Nanobody edits against a cupin domain-containing protein

The target is a cupin domain-containing protein from Actinomycetes, and the sequence used here may be just one of its domains.

Target sequence: MRIAPGEKVAEHDHPYSEEFIFLASGELRVDLDGEPVSLSAEQSLLVPRNVRHRLTNVGETEALAVFQLSPLAPRPELGHEDTEEGP

Starting nanobody (VHH): EVQLVESGGGLVQPGGSLRLSCVGSGRFLIDYSVGWYRQAPGQEPEFLARIYSGGRTKYADSVKGRFTISRDLAKSTVYLQMDYLKPEDTAVYYCNARGVFSDDEAWGQGTQVTVSS

Modelled complex:
């Protein structure tokens, strides 16, 4: 997944899965249940099931992140829940 | 990239009802949250309701209890049921899709709703 400077992945959770995130290049801010964590190149993060997370590219270059969800949800529409509350 | 088409607008008397539809392409209801807005001439768009990709909903206080947002995943469609319509509900109604995994945003072309006796 490529995330342009200033772009975000909207806040969501995974009801069936833990998520492994590896940042190959760039710099992300990850908000975990609202608590900010910095993720720099060559670092990884495990997001437990049902933990809300939002990713923001806070760097000046494209971020390249690798994601893996385990186990998979039974169907694609159950794979994530959007948790943003804005209009 | 995502394309949206609204329908269901028209002329209705005060106290009447309409159901608007918003049909989207691709992974519309999986990877997008979908909202309804309205705009009267010379005014800024007003938020009405949103359904998030997981099925949660949010309403503006001005329409809570009268408007209901819903979806049909199989038909890739979001609905806005509007009840007890008033002349001040007269506007162009737009559906909006916002990406969960990107800053992708799309608007439909709008559907006119006119509430008049």
């Amino acid at each position: 997944m490529r995330i342009a400077p200033g772009e975000k992945v909207a806040e969501h959770d995974h009801p069936y899965s833990e998520e492994f995130i590896f940042l190959a290049s760039g710099e992300l801010r990850v908000d975990l249940d609202g608590e900010p964590v910095s993720l720099s190149a060559e670092q990884s993060l495990l997001v437990p099931r049902n933990v809300r997370h939002r990713l923001t590219n806070v760097g000046e270059t494209e971020a390249l992140a690798v994601f893996q969800l385990s186990p998979l949800a039974p169907r694609p529409e159950l794979g994530h829940e959007d948790t943003e509350e804005g209009p | 990239e995502v394309q949206l088409v609204e329908s269901g607008g028209g002329l209705v008397q005060p106290g009447g009802s309409l159901r608007l539809s918003c049909v989207g392409s691709g992974r519309f209801l999986i990877d997008y949250s979908v909202g309804w807005y309205r705009q009267a001439p010379g005014q800024e768009p007003e938020f009405l309701a949103r359904i998030y990709s997981g099925g949660r909903t949010k309403y503006a206080d001005s329409v809570k209890g009268r408007f209901t947002i819903s979806r049909d995943l199989a038909k890739s469609t979001v609905y806005l049921q509007m009840d007890y319509l008033k002349p001040e509900d007269t506007a162009v109604y737009y559906c909006n899709a916002r990406g969960v995994f990107s800053d992708d945003e799309a608007w439909g072309q709008g559907t006119q709703v006119t509430v008049s006796s």

Numbering runs sequentially along each chain, without an antibody scheme. The target's site has two parts: strands and a loop between Met1 and His12, and a stretch running from helical Pro76 and Glu77 through an acidic tail, His80 to Pro87. The binder's CDR1 lies by the helix, CDR2 follows the tail, and CDR3 reaches both parts.

All structures and binding outcomes here are computed predictions, not laboratory measurements. Each step edits the parent, meaning the best binder design so far.

1. Binder Tyr52, in CDR2, lies against target Asp82, Glu84 and Glu85 and hydrogen-bonds to the backbone of Glu85 and Gly86. Is the Tyr52 to Asn variant worth synthesizing for tighter binding? Prediction: No, it is expected to bind worse, so the parent stays. The variant cannot be placed reliably on the target. Asparagine is probably too short to span this stretch of tail.

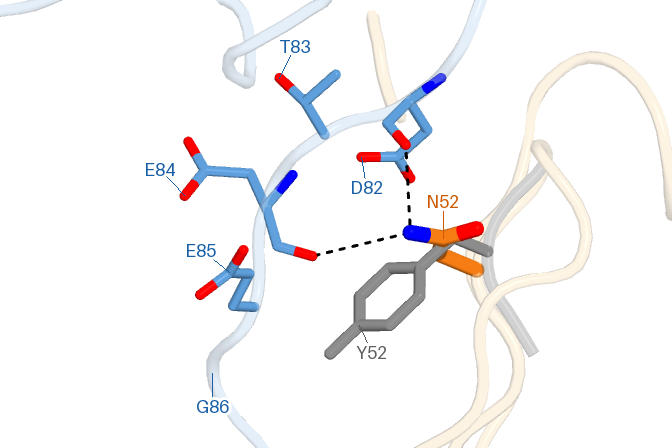
Binder Tyr52 to Asn, with the old side chain gray, the new one orange, and target Asp82 through Gly86 blue. Here and below, any dashes link polar atoms that lie close in one sampled model; the text counts only contacts that most of the models share.

2. Binder Ser53, in CDR2, grazes target His80 and Asp82. Binder Val100, in CDR3, rests on target Asp82 and shares a backbone hydrogen bond with Ala10. True or false: Ser53 to Thr with Val100 to Tyr would cost some binding. Prediction: True, predicted binding falls, and the parent is kept. No dependable pose emerges. A tyrosine ring may crowd the space valine occupies, but this step cannot separate the edits.

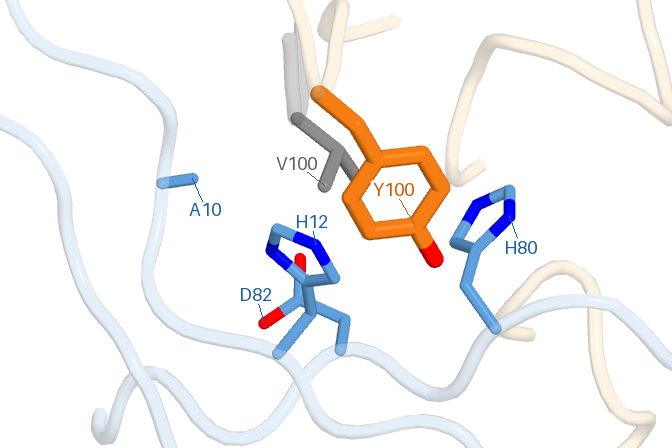
Binder Val100 to Tyr, beside target Ala10, His12, His80 and Asp82.

3. Binder Val100 meets target Ala10 and Asp82, while binder Asp103, also in CDR3, presses against the similarly charged target Glu7. Does Val100 to Phe with Asp103 to Lys tend to improve or spoil binding? Prediction: It tends to spoil computed binding, and neither edit is kept. The new contacts are uncertain. Lysine should suit a nearby glutamate, so suspicion falls on the ring at position 100, a feature shared with step 2 but isolated in neither.

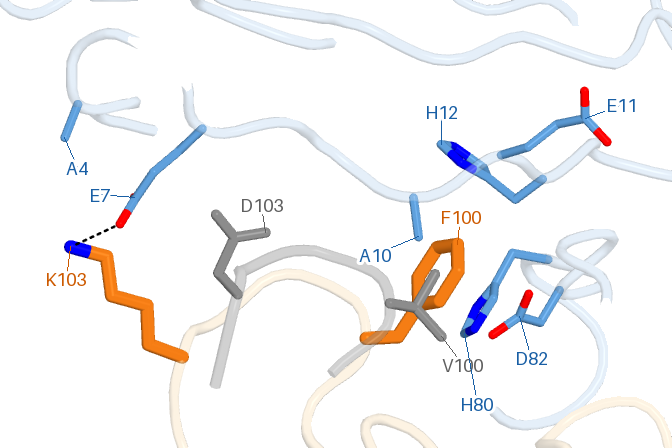
Binder Val100 to Phe and Asp103 to Lys, with target Glu7, Ala10, His12, His80 and Asp82.

4. Binder Asp103 holds its negative charge against target Glu7. What is the binding outcome of Asp103 to Gln? Prediction: A computed improvement, and this variant becomes the parent. Gln103 still lies against target Glu7 and adds a hydrogen bond to the backbone of Lys8. The neutral amide probably relieves charge repulsion, while supplying a hydrogen-bond donor that the aspartate side chain lacks.

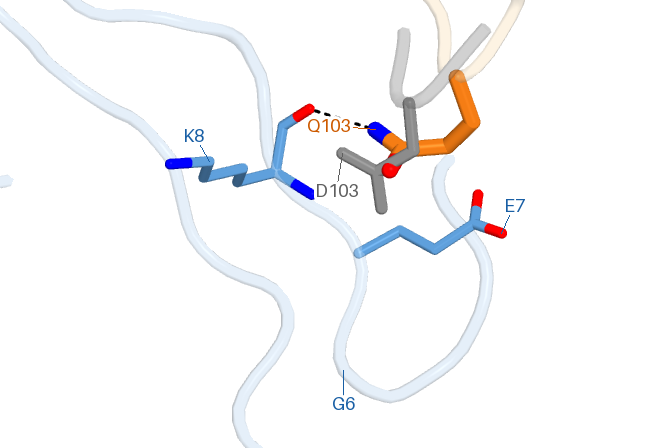
Binder Asp103 to Gln, beside target Gly6, Glu7 and Lys8.

5. Binder Ser33, in CDR1, makes only glancing contact with target Asp82. Is Ser33 to Asn predicted to strengthen or weaken binding? Prediction: It is predicted to weaken it greatly, so serine stays. The variant has no reliable pose, and the light original contact does not explain so large a loss. There may be too little room here for a larger side chain.

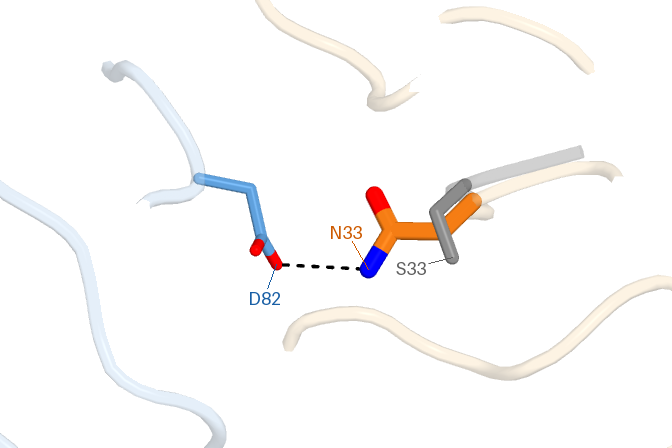
Binder Ser33 to Asn, beside target Asp82.

6. Binder Arg56, in CDR2, rests on target Thr83 and hydrogen-bonds to the backbone of Asp82, Thr83 and Glu84. Binder Phe101, in CDR3, sits against target Val9, His12 and His80. Is Arg56 to Tyr with Phe101 to Leu worth making for tighter binding? Prediction: No, expected binding is far worse, and the parent stands. The variant's placement is unresolved. Tyrosine's single hydroxyl is unlikely to replace arginine's several donors, though the smaller leucine may also contribute.

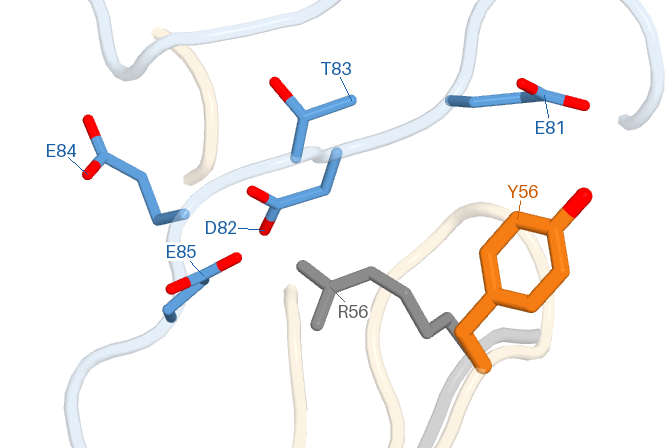
Binder Arg56 to Tyr, overlaid on the parent's pose, with target Glu81 through Glu85.

7. Binder Arg56 bonds to the target backbone from Asp82 to Glu84. Its CDR2 neighbour Lys58 hydrogen-bonds to the backbone of target Glu85 and leans on Glu85 and Gly86. True or false: Arg56 to Tyr with Lys58 to Tyr would cost binding. Prediction: True, the predicted loss is large, and both edits are dropped. No trustworthy complex results. Removing two positive charges beside an acidic tail plausibly weakens attraction, although each edit's share is unknown.

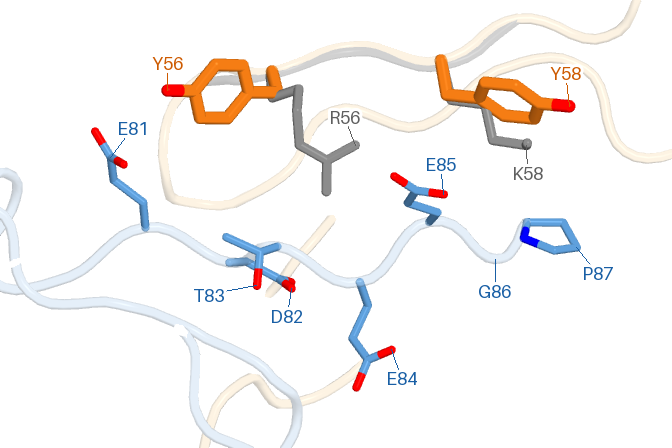
Binder Arg56 to Tyr and Lys58 to Tyr, overlaid on the parent's pose, with target Glu81 through Pro87.

8. Binder Gly54, in CDR2, just brushes target His80, Glu81 and Asp82. Does Gly54 to Ser improve or spoil binding? Prediction: It spoils modelled binding badly, so glycine remains. With no settled pose, contacts offer no explanation. Glycine allows backbone angles and close approaches that other residues resist, and this loop may need one or both.

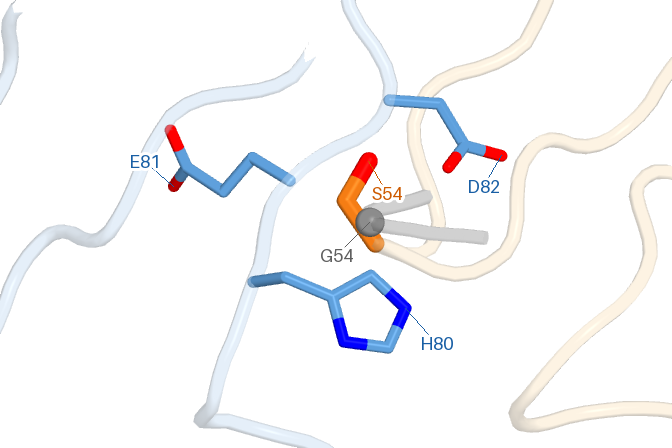
Binder Gly54 to Ser, beside target His80, Glu81 and Asp82.

9. Binder Arg50, in CDR2, lies against target Pro87 and hydrogen-bonds to its backbone, while binder Tyr52 contacts target Asp82 and Glu84 through Gly86. What is the binding outcome of Arg50 to Tyr with Tyr52 to Asn? Prediction: A large computed reduction, leaving the parent in place. The new geometry is uncertain. Asn52 alone costs less in step 1, on an earlier parent, which suggests that replacing Arg50 adds harm.

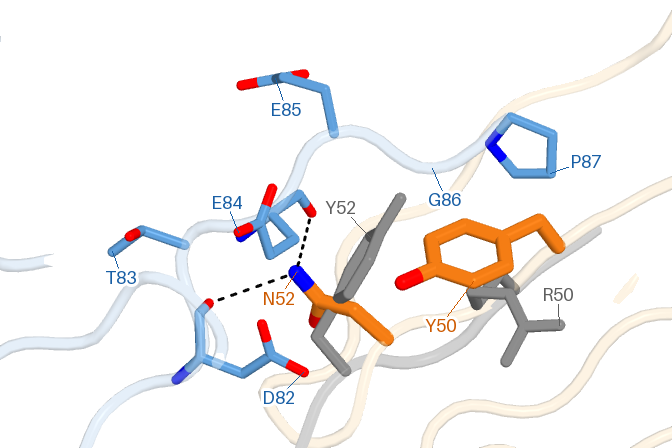
Binder Arg50 to Tyr and Tyr52 to Asn, with target Asp82 through Pro87.

10. Binder Arg27, in CDR1, scarcely reaches target Pro76, while binder Arg50 holds target Pro87. Is Arg27 to Lys with Arg50 to Asn predicted to strengthen or weaken binding? Prediction: It is predicted to weaken it sharply, and neither edit survives. No clear binding mode appears. Lysine preserves the charge of a peripheral residue, whereas asparagine gives up both charge and reach, making position 50 the likelier, though unproven, cause.

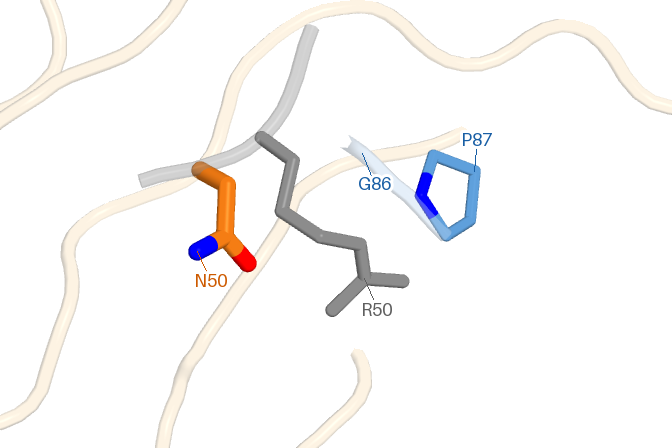
Binder Arg50 to Asn, beside target Gly86 and Pro87.

11. Binder Ile30, in CDR1, nestles against target Pro76 and Glu77 and makes a backbone hydrogen bond to His80. Is Ile30 to Val worth synthesizing for tighter binding? Prediction: No, it is expected to bind worse, so isoleucine stays. Val30 keeps the contacts with target Glu77 and His80 but loses its packing against Pro76. One carbon smaller, it probably covers the helix less fully.

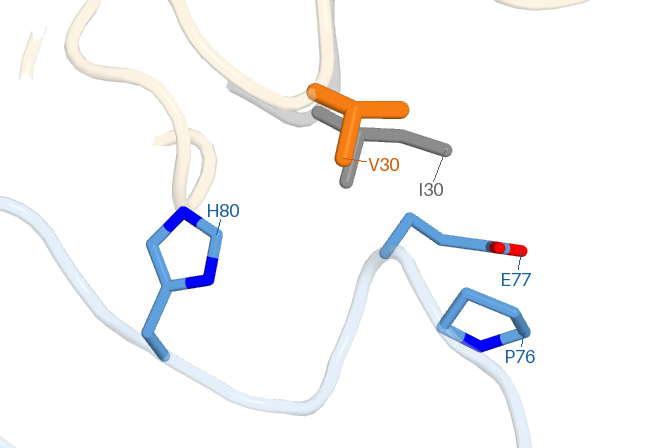
Binder Ile30 to Val, beside target Pro76, Glu77 and His80.

12. Binder Ile30 contacts target Pro76, Glu77 and His80, and binder Arg50 holds target Pro87. True or false: Ile30 to Leu with Arg50 to Asn would cost binding. Prediction: True, predicted binding drops steeply, and the parent is retained. The variant cannot be positioned with confidence. Asn50 also features in the large loss of step 10, which strengthens the case against it, though leucine's different branching could matter too.

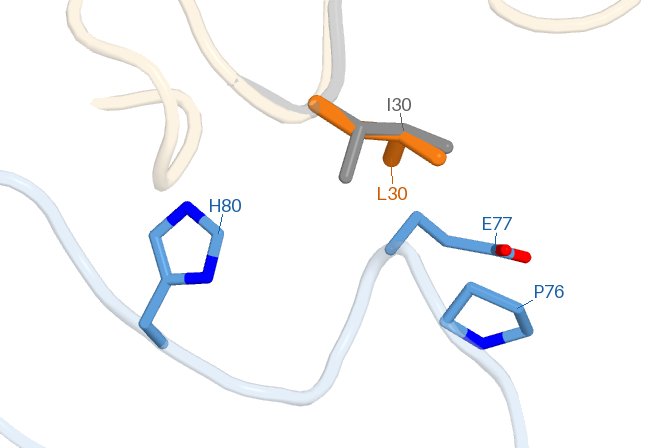
Binder Ile30 to Leu, overlaid on the parent's pose, with target Pro76, Glu77 and His80.

13. In the current parent, binder Ser53 hydrogen-bonds to target His80 and the backbone of Asp82. Does Ser53 to Thr tend to improve or spoil binding? Prediction: It tends to improve computed binding, and Thr53 joins Gln103 in the parent. Threonine keeps both bonds, settles against target His80 and adds a backbone-to-backbone bond with Asp82. Its extra methyl probably improves the fit and steadies the loop, even though binder Tyr52 loses its hold on target Glu85 and binder Arg56 its bond to target Thr83. This points to Tyr100 as the liability in step 2, although the parents differ.

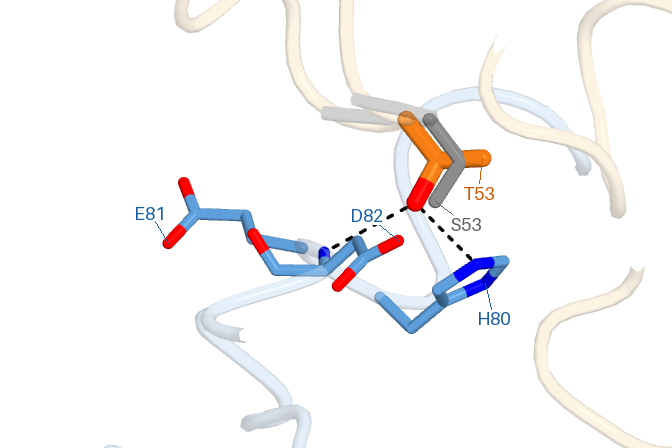
Binder Ser53 to Thr, beside target His80, Glu81 and Asp82.

14. Binder Asp31, in CDR1, skims target His80. Binder Arg56 rests on target Thr83 and bonds to the backbone of Asp82 and Glu84. What is the binding outcome of Asp31 to Gln with Arg56 to Tyr? Prediction: A large modelled reduction, so the parent stays. The pose is undetermined. Tyr56 now accompanies heavy predicted losses with three different partners, implicating it without isolating it.

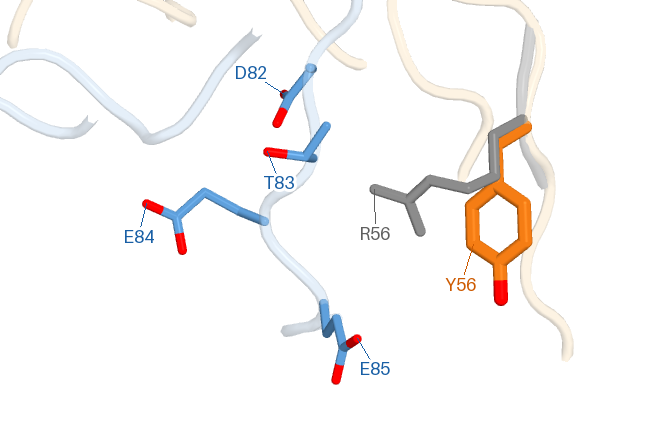
Binder Arg56 to Tyr, overlaid on the parent's pose, with target Asp82 through Glu85.

15. Binder Asp31 lies at the edge of target His80, and binder Arg56 follows target Asp82 through Glu84. Is Asp31 to Tyr with Arg56 to His predicted to strengthen or weaken binding? Prediction: It is predicted to weaken it greatly, and both edits are discarded. No reliable contacts can be read. Histidine is shorter than arginine and mostly neutral, so it probably suits the acidic tail poorly, but Tyr31 may share the blame.

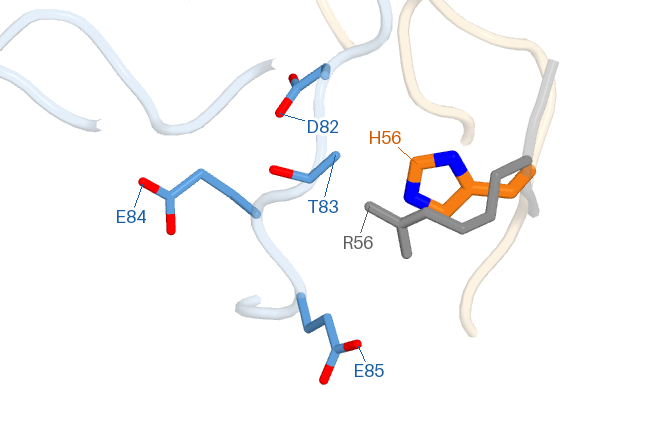
Binder Arg56 to His, beside target Asp82 through Glu85.

16. Binder Ile30 covers target Pro76 and Glu77. Is Ile30 to Asn worth making for tighter binding? Prediction: No, expected binding is far worse, and the parent is unchanged. Asn30 only grazes target Pro76, Glu77 and His80. Binder Thr53 loses its backbone-to-backbone bond with target Asp82, while binder Tyr37 gains a bond to the backbone of target Pro87. A polar amide seems a poor match for the proline ring and glutamate's hydrocarbon stem.

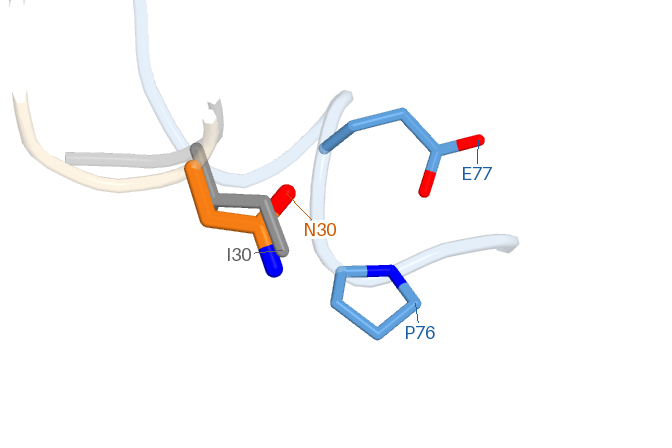
Binder Ile30 to Asn, beside target Pro76 and Glu77.

17. Binder Tyr52 now rests on target Asp82 and bonds to the backbone of Gly86. Binder Phe101 contacts target Met1, Val9, His12 and His80. True or false: Tyr52 to Arg with Phe101 to Ile would cost binding. Prediction: False, predicted binding improves, and both edits enter the parent. Arg52 forms a salt bridge with target Asp82, lies along Asp82 and Glu84, and bonds to the backbone of Glu84 and Gly86. Ile101 keeps only target Val9 and His12. Elsewhere, binder Ser33 gains a hydrogen bond to target Asp82, binder Val100 meets target His80, and binder Gln103 loses its bond to target Lys8. A long, positive side chain plausibly suits the acidic tail, but neither edit can be credited alone.

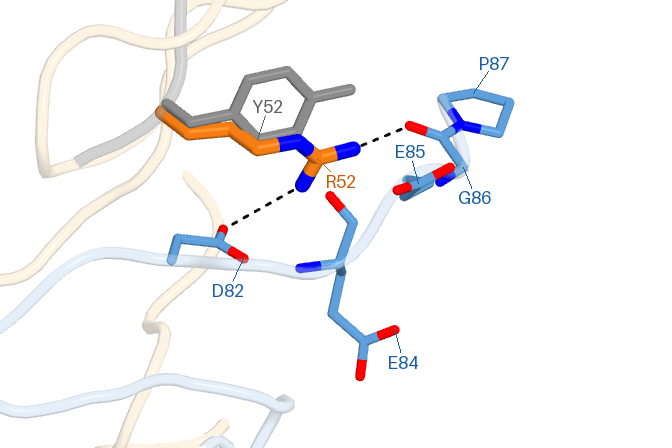
Binder Tyr52 to Arg, with target Asp82 and Glu84 through Pro87.

18. Binder Ile30 sits against target Pro76 and Glu77, and binder Asp31 lightly contacts target His80. Does Ile30 to Val with Asp31 to Asn improve or spoil binding? Prediction: It tends to spoil computed binding, so the parent stands. Both new residues keep those contacts, but hydrogen bonds vanish between binder Ser33 and target Asp82, and between binder Arg50 and the backbone of target Pro87. The local contacts do not explain the loss. Valine may fit less snugly, as step 11 suggests, though Asn31 could contribute.

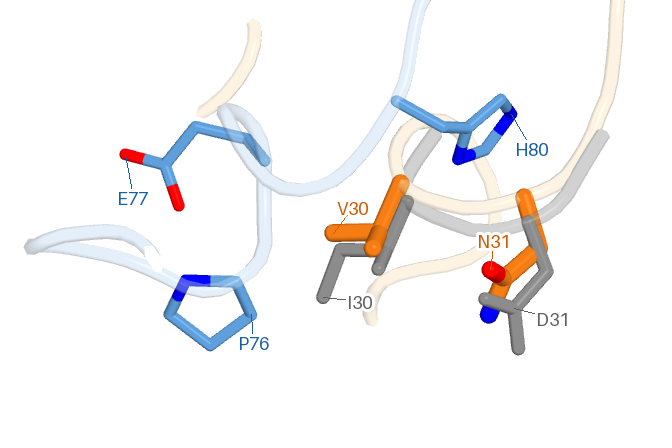
Binder Ile30 to Val and Asp31 to Asn, with target Pro76, Glu77 and His80.

The best design comes from step 17 and carries Tyr52 to Arg, Ser53 to Thr, Phe101 to Ile and Asp103 to Gln. It is predicted to bind far better than the start, and its interface is modelled with confidence.

Final sequence: EVQLVESGGGLVQPGGSLRLSCVGSGRFLIDYSVGWYRQAPGQEPEFLARIRTGGRTKYADSVKGRFTISRDLAKSTVYLQMDYLKPEDTAVYYCNARGVISQDEAWGQGTQVTVSS

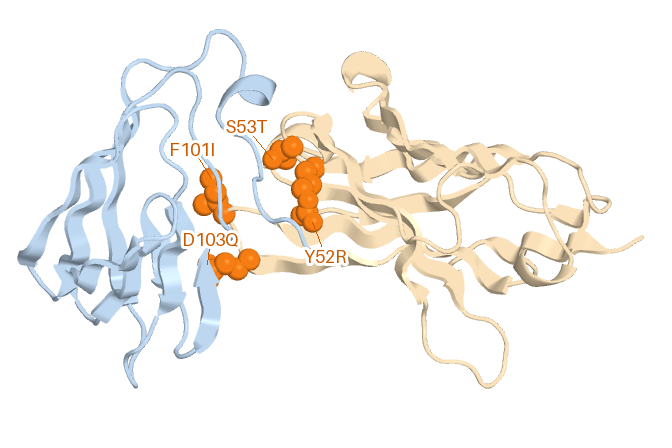
The final complex, with the target pale blue, the binder pale orange, and side chains that differ from the start as orange spheres.

The predictions favor long, positive hydrogen-bond donors along the target's acidic tail. Binder Arg52 pairs with target Asp82, binder Arg50, Arg52, Arg56 and Arg98 bond to the tail's backbone, and binder Lys58 and framework Phe47 rest against its end. Near target His80 and Asp82, they favor compact binder residues: Ser33, Thr53 and Gly54.

Elsewhere, they favor branched nonpolar side chains on the binder: Ile30 against the target's helix, Val100 against target His12, His80 and Asp82, and Ile101, tested only alongside Arg52, against target Val9 and His12. Beside target Glu7, neutral glutamine at binder position 103 is preferred to aspartate.

The predictions argue against shrinking binder position 30 or making it polar, enlarging 33 or 54, and shortening 52 to asparagine. On evidence from paired edits only, they also discourage aromatic rings at 100 and giving up the arginines at 50 and 56.